# Side-chain swaps in a minibinder against a GntR family regulator

The target was a GntR family transcriptional regulator from Bacteroidales.

Target sequence: MEFKTERPIYRQIADYCFARILAGEWPPGSRIPSVRELAVMMTVNTHTVLKAFEFLQSHGIIAPRRGMGFYLTDDAPQRIAATRREDFFSSTVPALAEEMRLLGITPDQLLEALAATTATVHN

Starting binder sequence: GITKEDVDELLKTLENFANSDEMIEEGKNVAVDMVEQTESKELAEEIKERFEKIVEEYEKRKNQ

All structures and binding outcomes described here came from a model, and none was measured.

## 1. G27A

G27A was predicted to be tolerated, and the starting design stayed in place. G27, on the binder's second helix, only grazed target L50, as did the alanine. Elsewhere, binder E26 gained a hydrogen bond to the backbone of target V35, while binder M23 lost its packing against L50. There appeared to be room for a methyl group, but no net benefit from it.

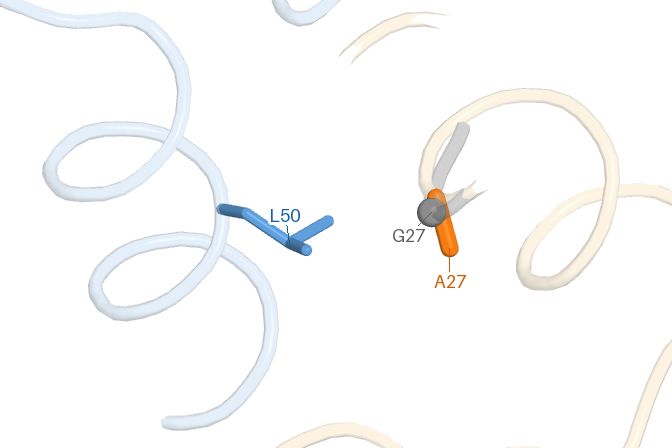
G27A beside target L50, with the old side chain in gray, the new one in orange and the target in blue. Dashes in these pictures mark polar contacts in a single prediction; the discussion ignores those that don't recur across predictions.

## 2. E22K/E26K

The double swap E22K/E26K was predicted to be severely damaging. Binder E22 had rested against target P64, R65, G69 and F70 and hydrogen-bonded to the G67 backbone, while binder E26 lay against target V35. With two lysines, the binder could not be placed reliably. Reversing charge near the target's arginines was a plausible cause, though this mutant did not separate the two swaps.

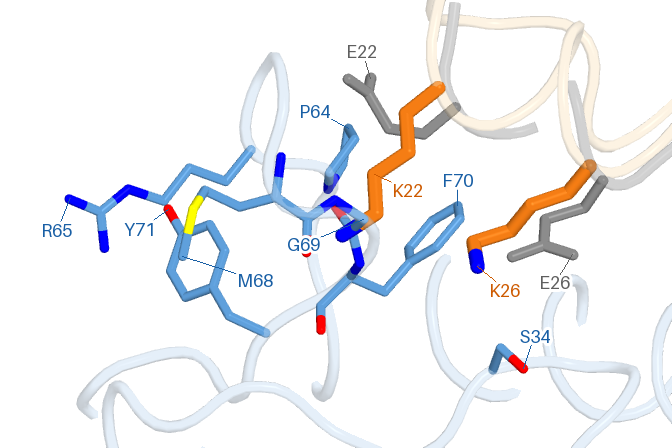
E22K/E26K laid onto the earlier design's pose, near target S34, P64, R65, G69 and F70.

## 3. D33A

D33A was predicted to be damaging. The aspartate, on the binder's second helix, had made only marginal contact with target T46, yet the alanine mutant had no dependable bound structure. So faint a contact did not explain the loss.

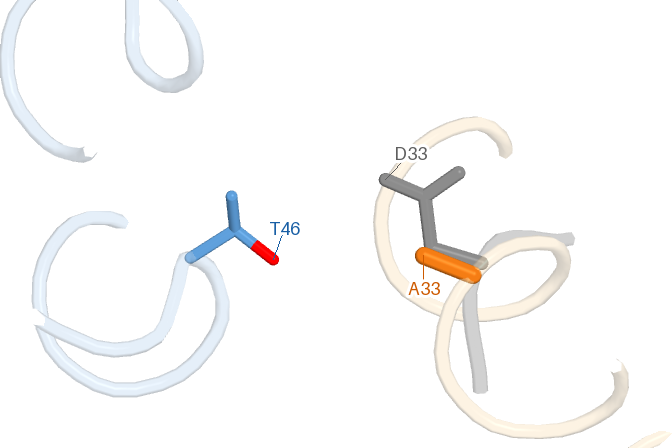
D33A next to target T46.

## 4. E22D

Predictions showed E22D to be tolerated, but it offered no gain and was not kept. The shorter acid held on to the backbone hydrogen bond with target G67 and added one to R66, leaning on R66 in place of the glutamate's broader contacts. Binder N19 and S20 lost their contacts with target Q57 and P64, respectively. A carboxylate of either length seemed to suit this target loop.

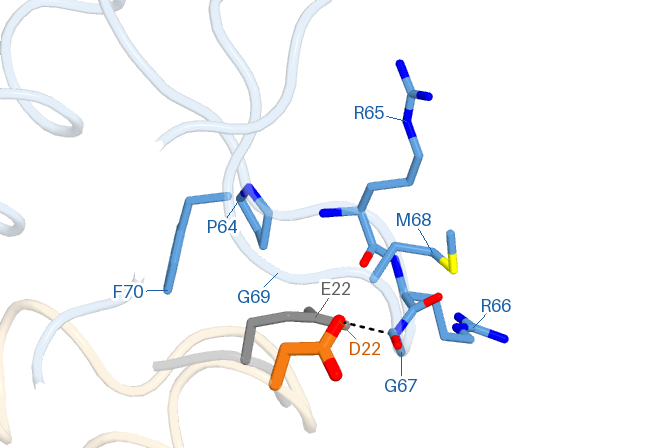
E22D beside the target stretch from P64 to F70.

## 5. E9Y

On the binder's first helix, E9Y was predicted to be damaging. A salt bridge with target K51 gave way to a hydrogen bond and packing against the same lysine. Binder L10 also lost contact with target H47, although binder D33 gained a hydrogen bond to target T46. The neutral ring was probably a poor substitute for a charge pair.

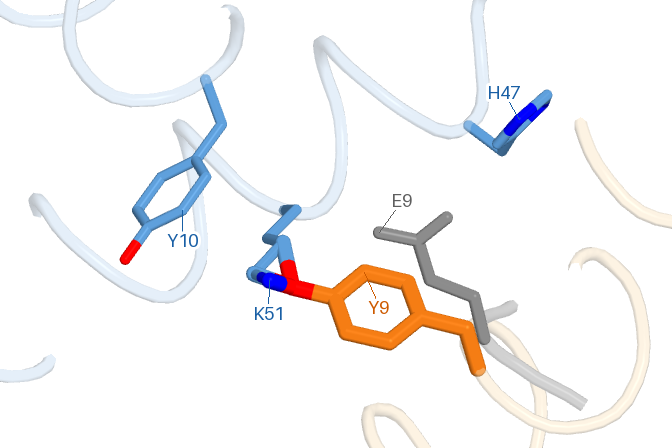
E9Y with target Y10, H47 and K51.

## 6. G27F

G27F came out as highly damaging in the predictions. Where glycine had just brushed target L50, phenylalanine left the binder without a credible docked position. Since alanine had been tolerated, the likely problem was a ring too bulky for the available space.

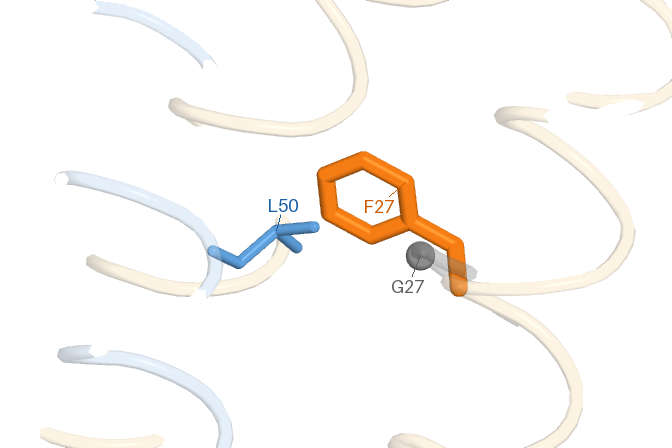
G27F next to target L50.

## 7. V30Q

V30Q was predicted to be severely damaging. The valine, on the binder's second helix, had sat against target T46 and H47, and no reliable complex emerged with glutamine. The new side chain was both longer and more polar, and either property could have spoiled a close fit.

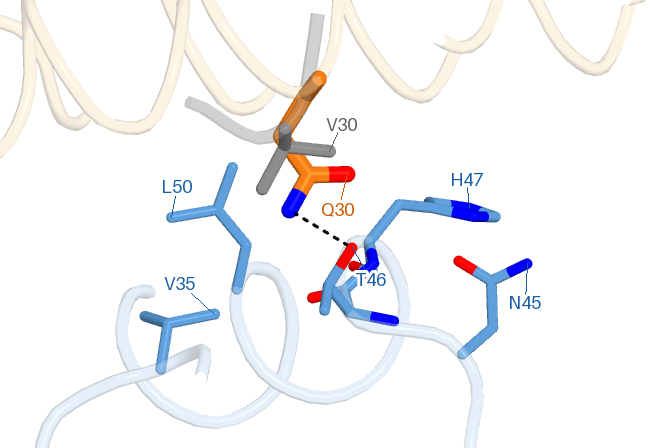
V30Q among target V35, N45, T46, H47 and L50.

## 8. F17N

F17N was predicted to be advantageous, and this mutant became the best design so far. The phenylalanine, late in the binder's first helix, had lain against target E54 and S58, whereas asparagine touched only E54. On the second helix, binder E26, N29 and D33 gained contacts with target F70, R36 and T46, respectively, while binder M23 lost target L50. A smaller, polar residue may have suited this polar patch and let the helices settle differently.

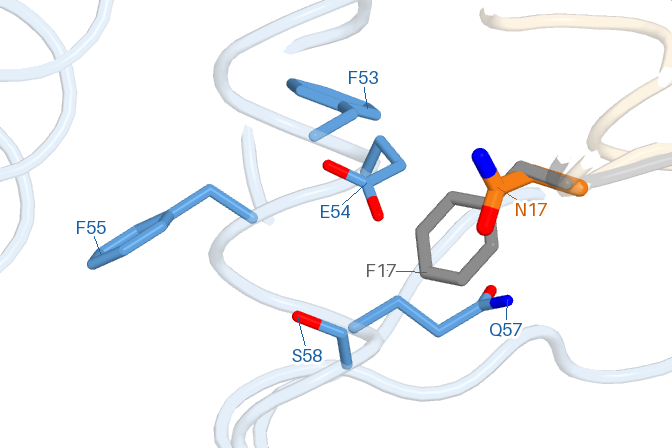
F17N near target F53, E54, Q57 and S58.

## 9. N17S

At the same position, N17S was predicted to be advantageous, and serine was carried forward. Like asparagine, it rested against target E54. The differences lay elsewhere: binder T13 gained packing against target L50 and K51, while binder D33 lost its hydrogen bond to target T46. Shrinking the side chain again perhaps allowed the first helix to sit closer to the target.

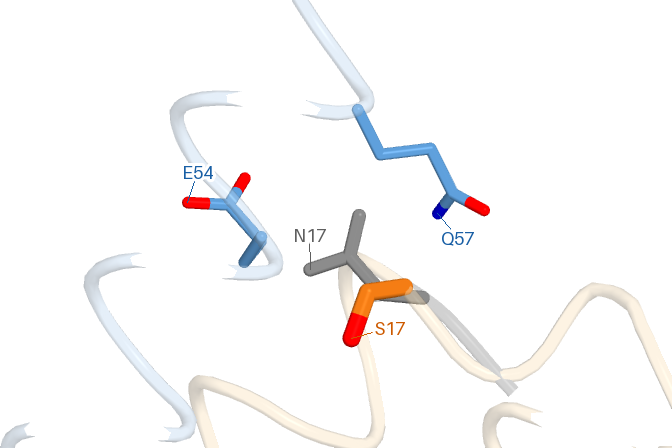
N17S with target E54 and Q57.

## 10. M23Y/D33Q

Together, M23Y/D33Q were predicted to be strongly damaging. Binder M23 had nestled against target F53 and F70. Tyrosine kept both, reached L50 and E54, and hydrogen-bonded to the L50 backbone, but binder T13, N19 and E26 each lost a contact. Binder D33, which by now formed a salt bridge with target R36, traded it as glutamine for a hydrogen bond to target T46. Crowding by the ring, the lost charge pair or both could have outweighed the added contacts.

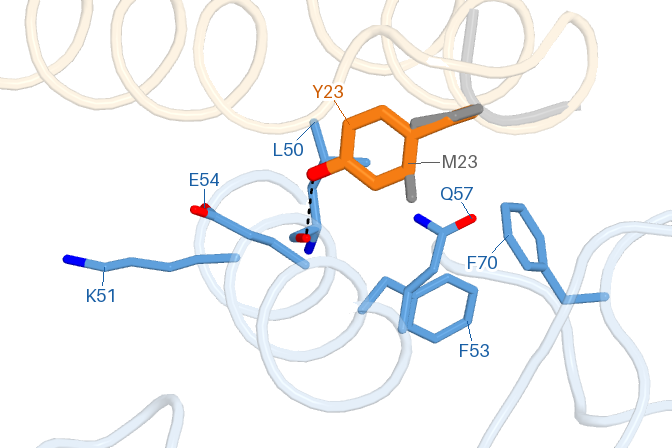
M23Y among target L50, F53, E54 and F70.

## 11. L10F/V32E

The pair L10F/V32E was predicted to be advantageous, and both swaps entered the best design so far. Binder L10 had touched target H47, and phenylalanine extended that contact to L50. Binder V32 had lacked a steady partner, whereas glutamate formed a salt bridge with target R36. Binder D33 regained its hydrogen bond to target T46, while binder N19 and E26 lost target Q57 and F70, respectively. Wider packing and the new charge pair were both plausible contributors, but neither was tested alone.

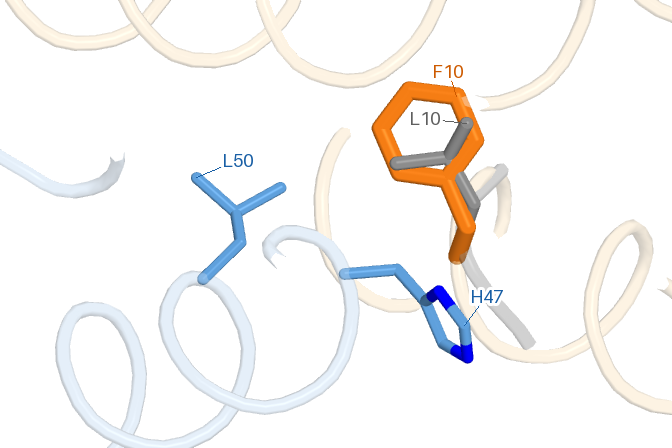
L10F with target H47 and L50.

## 12. E26A/V30M

For E26A/V30M, the predicted effect was severely damaging. Binder E26 had lain against target V35 and hydrogen-bonded to its backbone, and binder V30 had fitted against target T46, H47 and L50. The mutant gave no trustworthy binding arrangement. Alanine could not make the side-chain hydrogen bond, and methionine may have been too long for the valine's site, but their shares in the loss remained unknown.

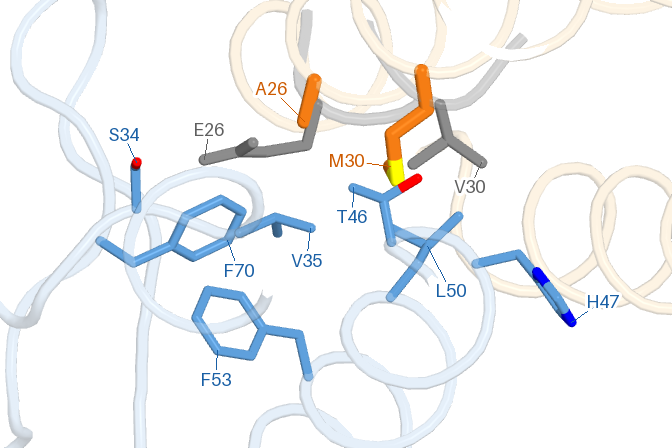
E26A/V30M near target V35, T46, H47, L50 and F70.

## 13. T13I/M23T

T13I/M23T was predicted to be damaging. At binder position 13, isoleucine kept the threonine's contacts with target K51 and E54 but lost L50. At position 23, threonine only skimmed target Q57 and F70, giving up the methionine's packing against F53 and F70. Binder L14 and S17 also came away from target L50 and E54, respectively. Thinner hydrophobic packing was a likely cause, though it could not be pinned on one swap.

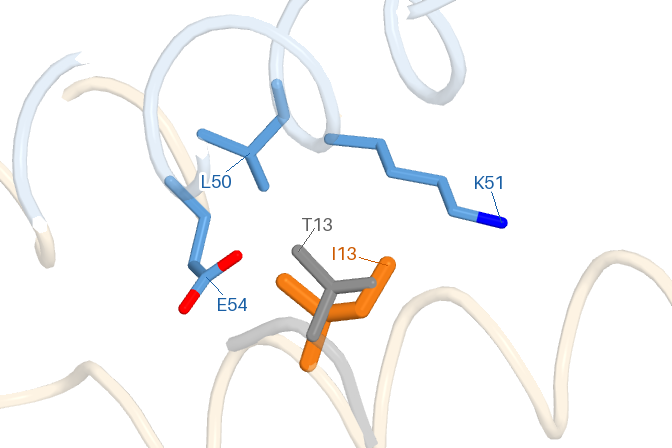
T13I with target L50, K51 and E54.

## 14. M23V

The single swap M23V was predicted to be damaging. Valine still reached target F70 but no longer met F53, and binder L14 lost target L50. Hydrophobicity alone seemed insufficient here, and the methionine's length was probably what let it span both aromatic rings.

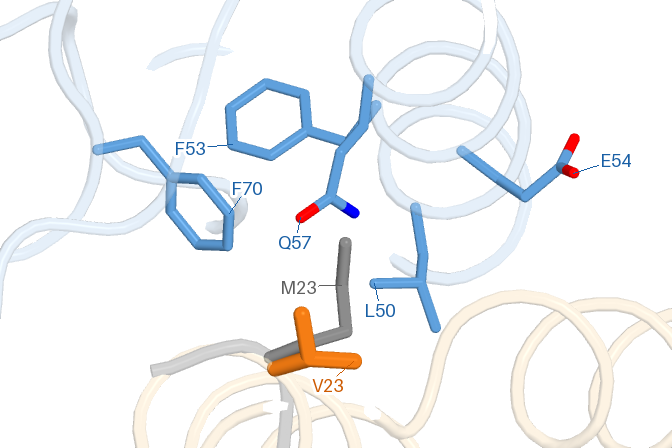
M23V among target L50, F53, Q57 and F70.

## 15. M23R/N29H

Predictions marked M23R/N29H as highly damaging. Binder M23 had covered target F53 and F70, while binder N29 had packed against target R36 and made hydrogen bonds to it, including a backbone one. The mutant's position on the target was left uncertain. Arginine may have brought charge into a hydrophobic patch, and histidine may have upset the bonding to R36; either could have been responsible.

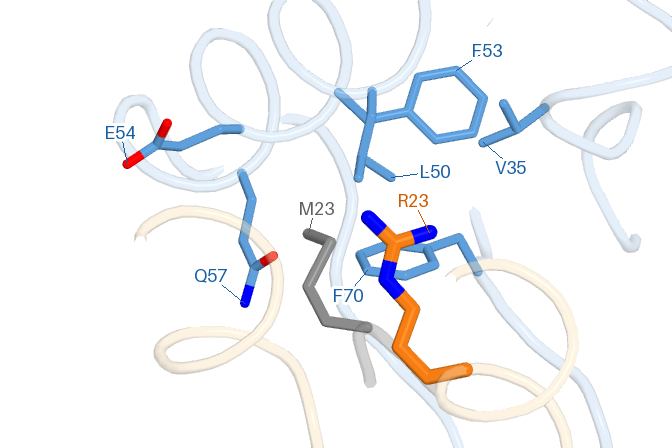
M23R near target V35, L50, F53 and F70.

## 16. E22K

On its own, E22K was predicted to be severely damaging. Lysine kept contact with target G69 and F70 but lost P64, R65, R66 and the hydrogen bond to the G67 backbone. Binder T13 and L14 both lost target L50. Set beside the tolerated aspartate, this suggested that the loop favored a negatively charged hydrogen-bond acceptor, a role lysine could not fill.

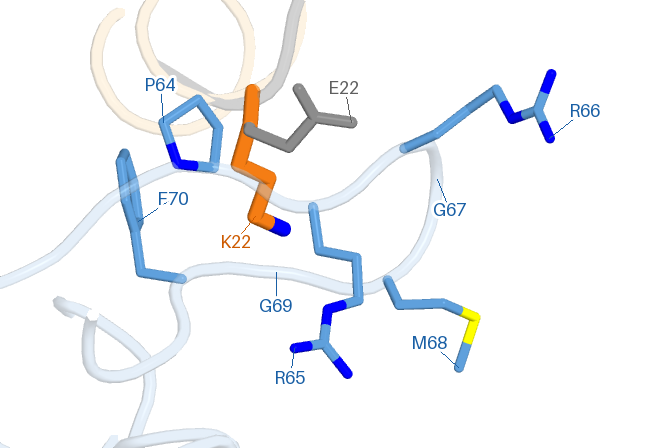
E22K beside target P64, R65, R66, G67, G69 and F70.

## 17. V30L

V30L was predicted to be strongly damaging. Valine had fitted against target T46, H47 and L50, and with leucine no convincing complex was obtained. Leucine was also hydrophobic, so its extra length or different branching was the likelier fault. That reading also fitted the glutamine mutant and the double mutant containing methionine.

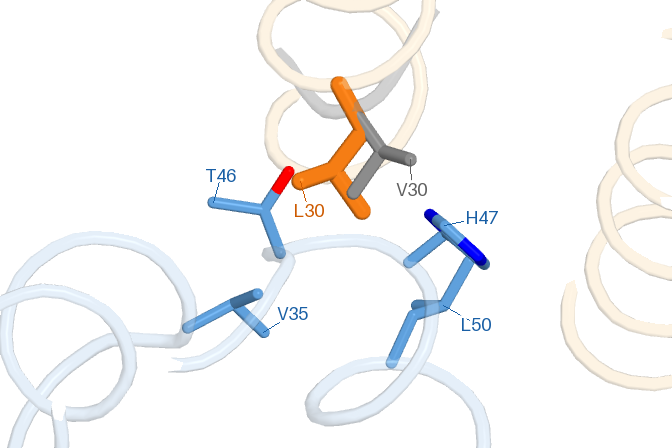
V30L among target V35, T46, H47 and L50.

## The best design and what the predictions favored

The best design overall carried L10F/F17S/V32E. Together these swaps were predicted to be highly advantageous over the start, and the interface was modelled with confidence.

Final binder sequence: GITKEDVDEFLKTLENSANSDEMIEEGKNVAEDMVEQTESKELAEEIKERFEKIVEEYEKRKNQ

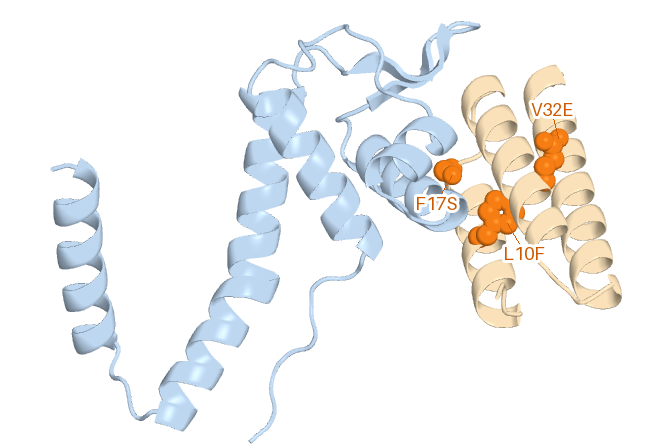
The whole final complex, with the target in pale blue, the binder in pale orange and the side chains of L10F/F17S/V32E as orange spheres.

The predictions favored a closely fitted hydrophobic center. Binder V30 supplied a compact side chain against target T46, H47 and L50, and binder M23 a long, flexible one across target F53 and F70. Binder F10, T13, L14 and M34 added packing around target H47 and L50. Small residues were preferred at two binder positions: glycine or alanine at 27, and polar serine at 17, facing target E54.

Around that center, the predictions favored acidic and polar side chains. Binder position 22 needed glutamate or aspartate for the target loop at R66 and G67, and binder E9 paired with target K51. Binder E26 bonded to the backbone of target V35, and binder N29, E32 and D33 surrounded target R36, although positions 26, 29 and 32 were only changed alongside other swaps.

In the binder, the predictions argued against lysine at 22, anything longer than valine at 30, aromatic rings at 17 or 27, a short side chain at 23, and removal of the acid at 9 or 33.